# Changes to a minibinder against a pyridoxamine 5'-phosphate oxidase domain protein

The target is the pyridoxamine 5'-phosphate oxidase putative domain-containing protein from Ilumatobacter.

Target sequence: MHMSIPVAIDALEAKTQEYDYAYLLTVNDDQTPKIVAVRPVWDGATITIDEGGRSARNSAARSTVTISYPPLDPTGYTLIIDGTASVDTAGEAVTISVAPTGAVLHRPAPAGFEAAADGCGHDCAPIDS

Starting binder sequence: RRPVETFQIALRLAIDGKRRMGTATIYRDDDGNYRADIRFDDGLSFPSVDVEQDAAIPLRDRR

The predicted pose of the binder on its target:
């Protein structure tokens, strides 16, 4: 069982088509996280999100953001895309454009199988075979 | 066994100038609002973060 499986950036557009929606994760000015459910759309090599307000302000101020696609099936993988955001105000709607910098498929089930995304991954996951 | 009303997603964020890997546990409260408990691998945590626009519902783009 694999907890984190790298995804090539040039495969991301196709991979995201397997998901219904995502969460845009940004950082507020007070260094707390902000989470918004979104339906991102690809535009060439970037992922665009029509989301203004604080998410756009956050992205402009702190451009390292995450787009996380939860699995359709609860046993499936979360697709986690790290990216660098920029805010495009050319139209009437504010658009956040995210240039992916890395991505993984991840299962957030930390208990005992793999050392992926939990606090005890080194010692707690010796057994999965 | 009821359908999963909580799920976990892994994430990375730069909090306090440090890039951190963590997990958000997203759950729905009794009123149908989505919230997240976010825990980073280094021990930093943020409980009950409000999640805007439910994942199973259209964007709240009507604003």
């Amino acid at each position: 069982m694999h907890m984190s499986i790298p995804v090539a950036i040039d495969a991301l557009e196709a991979k995201t088509q397997e998901y219904d929606y995502a969460y845009l994760l940004t950082v507020n000015d007070d260094q707390t996280p902000k989470i918004v459910a979104v339906r991102p759309v690809w535009d060439g090599a970037t992922i665009t999100i029509d989301e203004g307000g604080r998410s756009a302000r956050n992205s402009a101020a702190r451009s390292t953001v995450t787009i996380s696609y939860p699995p359709l099936d609860p046993t499936g993988y979360t697709l986690i895309i790290d990216g660098t955001a920029s805010v495009d105000t050319a139209g009437e709607a504010v658009t956040i454009s995210v240039a992916p910098t890395g991505a993984v498929l991840h299962r957030p089930a930390p208990a005992g199988f793999e050392a992926a995304a939990d606090g005890c991954g080194h010692d707690c996951a010796p057994i999965d075979s | 066994r009821r359908p999963v009303e909580t799920f976990q997603i892994a994430l990375r964020l730069a909090i306090d100038g440090k890039r951190r890997m963590g997990t958000a546990t997203i759950y729905r409260d009794d009123d149908g609002n989505y919230r997240a408990d976010i825990r980073f691998d280094d021990g930093l945590s943020f409980p009950s973060v409000d999640v805007e626009q439910d994942a199973a519902i259209p964007l709240r783009d009507r604003r």

All structures and binding effects described here are computed; none has been measured.

Round 1. L11F/R63H leaves predicted affinity about the same, so the starting design remains the template, the best design so far. In binder strand 1, Phe11 rests on target Leu25 as Leu11 does, and the larger ring finds no new partner. Neither arginine nor histidine at the binder's C-terminus makes steady contact.

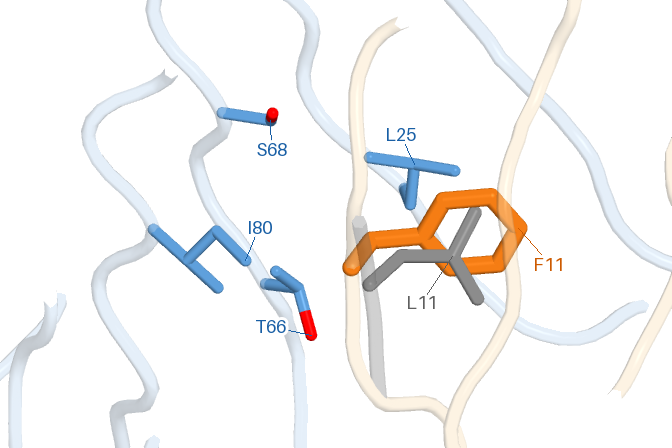
L11F, with the old side chain gray, the new one orange, and target Leu25, Thr66, Ser68 and Ile80 blue. Here and below, any dashes link polar atoms that lie close in one sampled model; a bond that most other predictions lack is treated as absent in the text.

Round 2. The calculation is indifferent to I38L/L59M, and the template stays. Binder Leu38, in strand 3, preserves the packing against target Pro33 and Ile35. Loop residue Met59 gives up leucine's contacts with target Val38 and Arg39 and only grazes Tyr21, while binder Ile15 leaves target Val27.

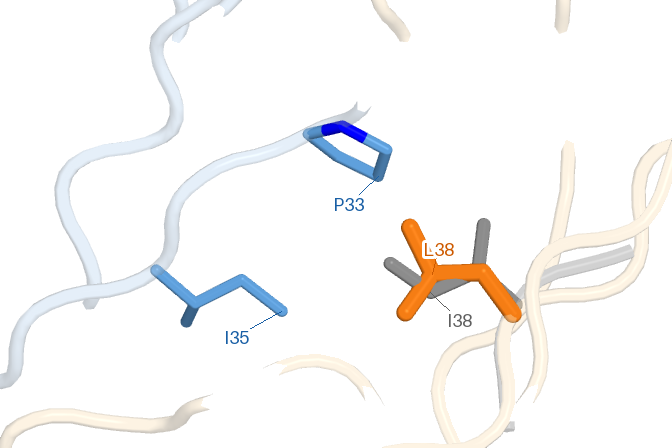
I38L beside target Pro33 and Ile35.

Round 3. F7Y/R12H is a comparable predicted binder and is not kept. Binder Tyr7 retains the ring packing on target Tyr23 and Pro70 and adds hydrogen bonds to Tyr21 and Tyr23. Binder His12 replaces a salt bridge to target Asp82 with a hydrogen bond. The effects may cancel, or both may be small.

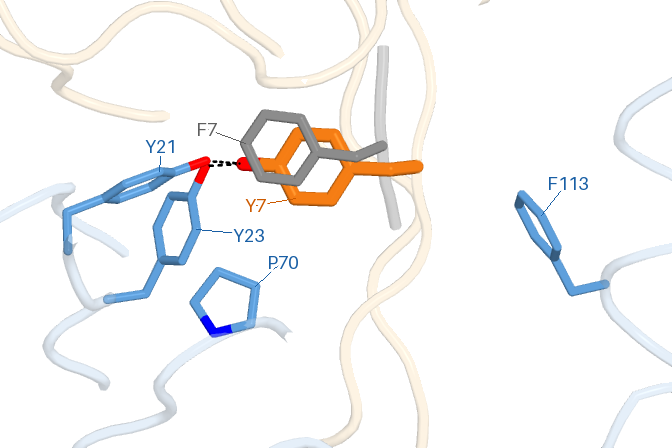
F7Y with target Tyr21, Tyr23 and Pro70.

Round 4. With I26L/D41V, predicted affinity hardly moves and the template stands. In binder strand 2, Leu26 meets target Tyr23 as isoleucine does, suggesting that either aliphatic shape suits the ring. Binder position 41 has no steady contact before or after.

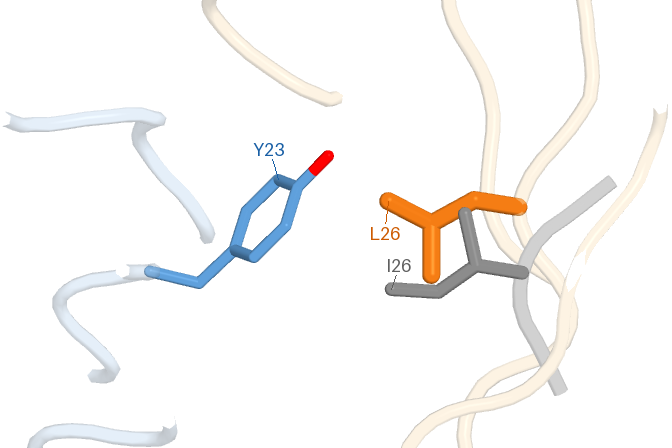
I26L next to target Tyr23.

Round 5. I38V/L44F is neither favored nor disfavored by the calculation and is set aside. The shorter binder Val38 reaches target Pro33 but no longer Ile35, and binder Val49 now also lies against Pro33. Binder position 44 stays out of steady contact despite its new ring.

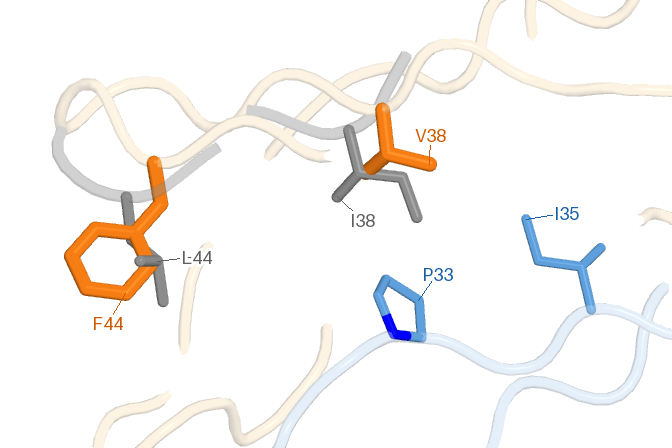
I38V/L44F with target Pro33 and Ile35.

Round 6. L13F/D16E roughly matches the template in predicted affinity and does not replace it. Binder Phe13 keeps target Leu25 and Thr26 but trades Val27 for Pro33. Binder Glu16 retains a backbone hydrogen bond to target Gln31 and takes over packing there from binder Ile15, so contacts are mostly redistributed.

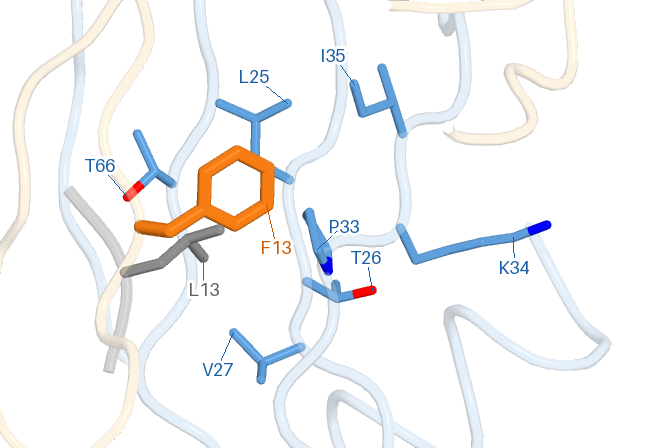
L13F among target Leu25, Thr26, Val27 and Pro33.

Round 7. A36T/Q53D makes little difference to predicted affinity and is dropped. Binder position 36 only brushes target Ile35 in either form, and Asp53 loses glutamine's contact with target Ala37. The pose shifts, adding packing at target Pro33 and His106 while shedding some at Tyr23, Ile35 and Ile80.

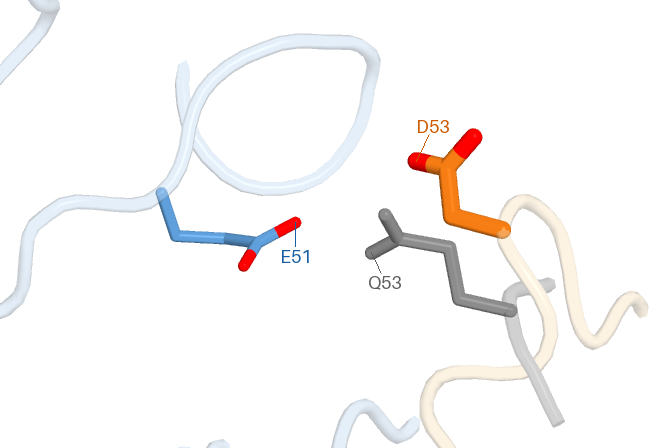
Q53D with target Glu51, the old binder overlaid on the new pose.

Round 8. Q8M/D41M gives a similar predicted binder, leaving the template in place. Binder Met8 loses glutamine's contact with target Pro108, while binder Met41 reaches target His2. One contact may simply offset the other.

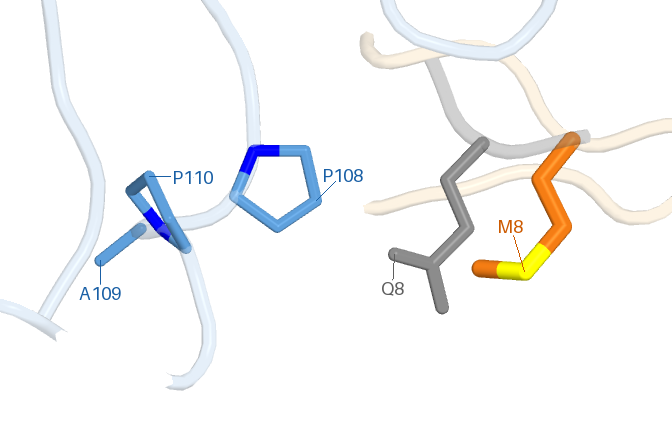
Q8M with target Pro108, Ala109 and Pro110.

Round 9. E52L is neutral in the calculation and is not adopted. In binder strand 5, leucine removes both a salt bridge to target Lys34 and a like charge near target Glu51. Backbone hydrogen bonds to target Ile35 and Ala37 persist, as does packing on Val36. Strand pairing seems to matter more here than charge.

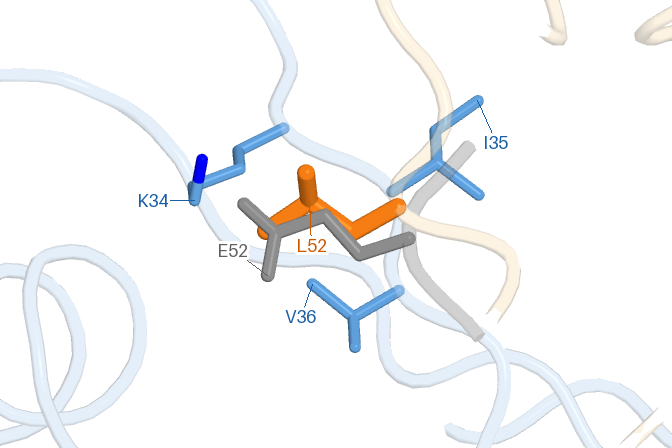
E52L alongside target Lys34, Ile35 and Val36.

Round 10. After Y34R/E52D, predicted affinity is about level and the template holds. Binder Asp52, though shorter, keeps the backbone pairing and the salt bridge to target Lys34, without the close approach to Glu51. That repulsion therefore appears to cost little. Binder position 34 has no lasting contact either way.

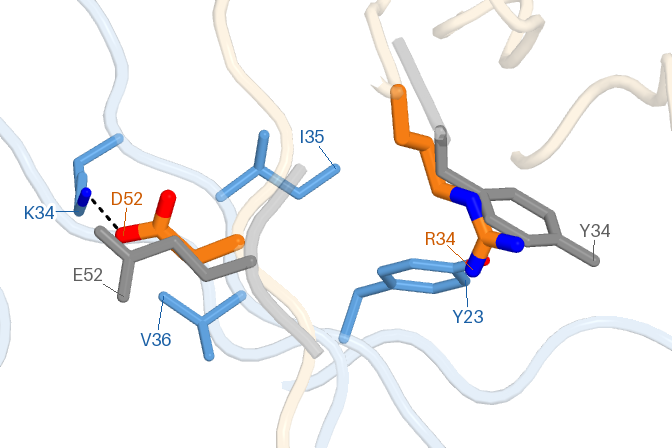
Y34R/E52D with target Tyr23, Lys34, Ile35 and Val36.

Round 11. R12Y/V49T is neither a better nor a poorer predicted binder and is left behind. Binder Tyr12 exchanges the salt bridge to target Asp82 for packing on Ile80. Its hydrogen bond to target Thr66 involves backbone and survives, as it does with histidine. Binder position 49 remains marginal beside target Pro33.

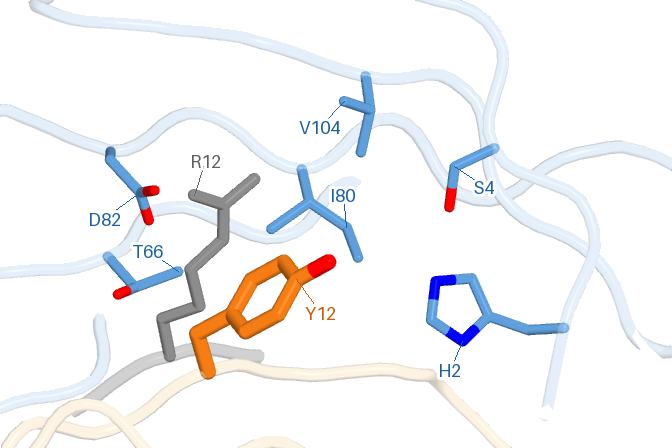
R12Y with target Thr66, Ile80 and Asp82.

Round 12. With D54Q/I57V, predicted affinity is higher, and this design becomes the template. Binder Asp54 has no steady contact, whereas Gln54 pairs its backbone with target Ala37, packs against Val38 and hydrogen-bonds to the backbone of Arg39 and Asp50. Binder Ile57 only skims target Arg39, but Val57 settles against Tyr21, Ala37, Val38 and Arg39 as the pose shifts. Removing a negative charge near target Asp50 and Glu51 may let the strand pairing extend, though neither change is tested alone.

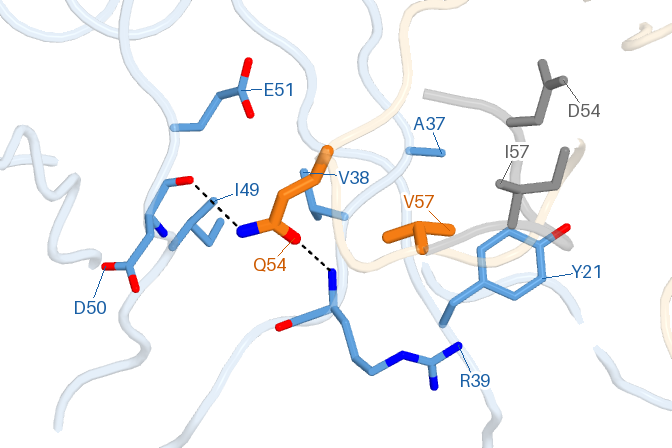
D54Q/I57V with target Tyr21, Ala37, Val38, Arg39 and Asp50, the old binder overlaid on the new pose.

Round 13. I9V/R62Y is favored by the calculation and is carried forward. Binder Val9 keeps isoleucine's contacts with target Tyr23 and Pro70. Where Arg62 has no steady partner, binder Tyr62 hydrogen-bonds to the backbone of target Pro71 and lies along Leu72, Asp73 and Pro74. Binder Arg60 also gains a backbone hydrogen bond to target Tyr21. An aromatic ring plausibly suits this proline-rich loop, but Val9 may contribute too.

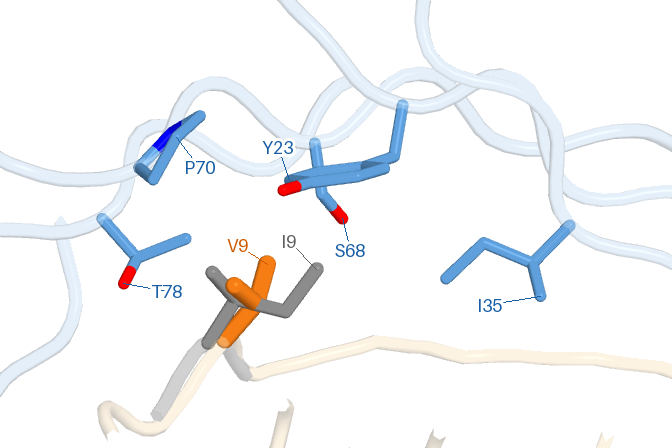
I9V with target Tyr23, Ser68 and Pro70.

Round 14. R60Q leaves predicted affinity near that of the template, which keeps arginine. Binder Arg60 forms a salt bridge with target Asp20, packs against Tyr21 and Leu72, and hydrogen-bonds to the backbone of Pro70 and Pro71. Gln60 merely grazes target Asp20 and Tyr21, and binder Tyr62 loses much of its contact. The contacts do not explain why these losses cost so little.

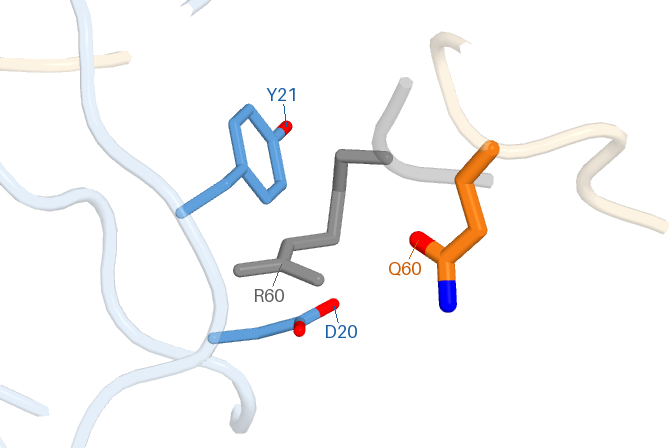
R60Q with target Asp20 and Tyr21, the old binder overlaid on the new pose.

Round 15. V57N/L59P comes out about even in the calculation and is not retained. The binder's polar Asn57 withdraws from the patch of target Tyr21, Ala37, Val38 and Arg39, and binder Pro59 covers it instead, perhaps compensating. Binder Ala55 gains a backbone hydrogen bond to target Glu51, while binder Arg60 loses its salt bridge.

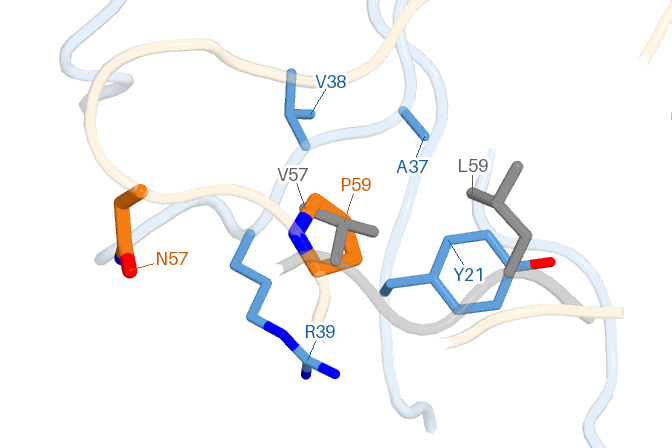
V57N/L59P with target Tyr21, Ala37, Val38 and Arg39, the old binder overlaid on the new pose.

Round 16. Q53R is a better predicted binder and becomes the template. Binder Gln53 by now sits only loosely beside target Val36 and Ala37, whereas Arg53 packs against Ala37. The pose shifts, and binder Glu5 gains hydrogen bonds to target Tyr21 and Tyr23, while binder Val9 and Ala10 lose some contacts. The gain belongs to this change, though it could arise from the longer side chain, its charge or the altered pose.

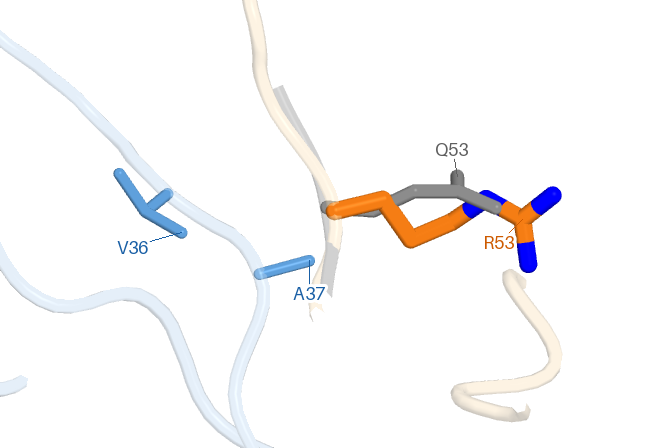
Q53R beside target Val36 and Ala37.

Round 17. For F7H/Y62F, predicted affinity is essentially unchanged, and the template stays. Binder His7 swaps packing on target Tyr23, Ser68 and Pro70 for hydrogen bonds to Tyr21 and Tyr23. In the shifted pose, binder Val9 picks up that packing and Glu5 loses those bonds, so the roles change hands. Binder Phe62 lies along target Leu72, Asp73 and Pro74 without needing a hydroxyl.

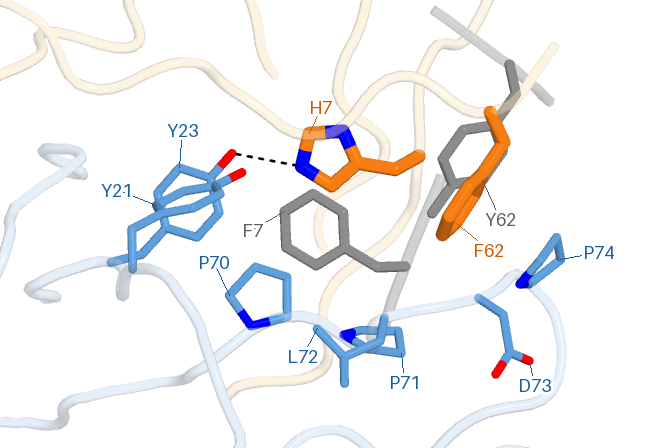
F7H/Y62F with target Tyr21, Tyr23 and Pro70 through Pro74, the old binder overlaid on the new pose.

Round 18. The calculation favors P58K/L59I, and both changes are kept. Binder Lys58 gives up proline's packing on target Arg39 and only brushes Tyr21, while binder position 59 moves from target Tyr21 to Ala37. Binder Tyr62 gains packing on target Pro71 and Asp73. The changes may help the tail settle, but their own contacts do not clearly explain the gain.

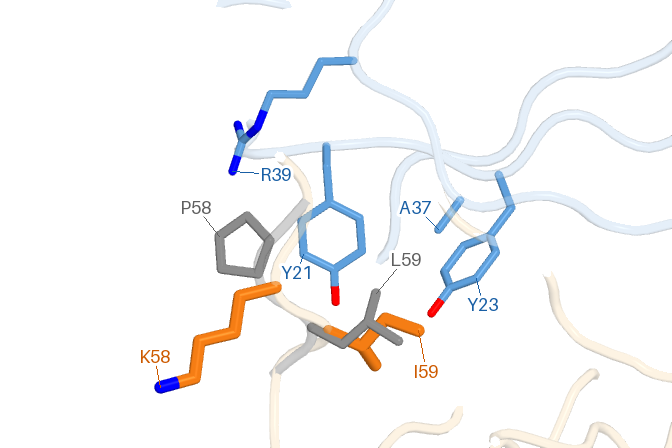
P58K/L59I with target Tyr21, Tyr23, Ala37 and Arg39.

The best design is that of round 18. It carries I9V/Q53R/D54Q/I57V/P58K/L59I/R62Y, its predicted affinity is far higher than at the start, and its interface is modelled with confidence.

Final binder sequence: RRPVETFQVALRLAIDGKRRMGTATIYRDDDGNYRADIRFDDGLSFPSVDVERQAAVKIRDYR

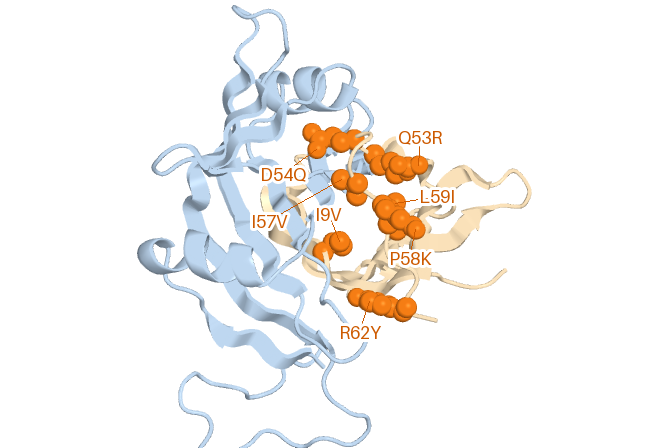
The final complex, with the target pale blue, the binder pale orange and side chains that differ from the start as orange spheres.

The predictions favor a binder that pairs its backbone with target Ile35 and Ala37, through binder positions 52 and 54. Position 52 accepts glutamate, aspartate or leucine. Arginine is favored at 53, the only gain traced to a single change. Neutral glutamine at 54 is favored together with valine at 57, which covers target Tyr21 and Ala37 through Arg39. Further along, the favored binder tail has Lys58 with Ile59, and an aromatic ring at 62 against the target loop from Pro71 to Pro74.

The rest of the modelled interface relies largely on nonpolar side chains: binder Phe7 and Ile26 on target Tyr23, binder Val9, Leu11 and Leu13 over target Leu25 and Val27, and binder Ile38 and Phe46 on target Pro33. No tested change is clearly disfavored, so the things to avoid are those that bring no predicted gain: most hydrophobic swaps on this already packed face, changes that only pass a contact between neighbours, and aspartate at binder 53 or 54, which the favored designs do without.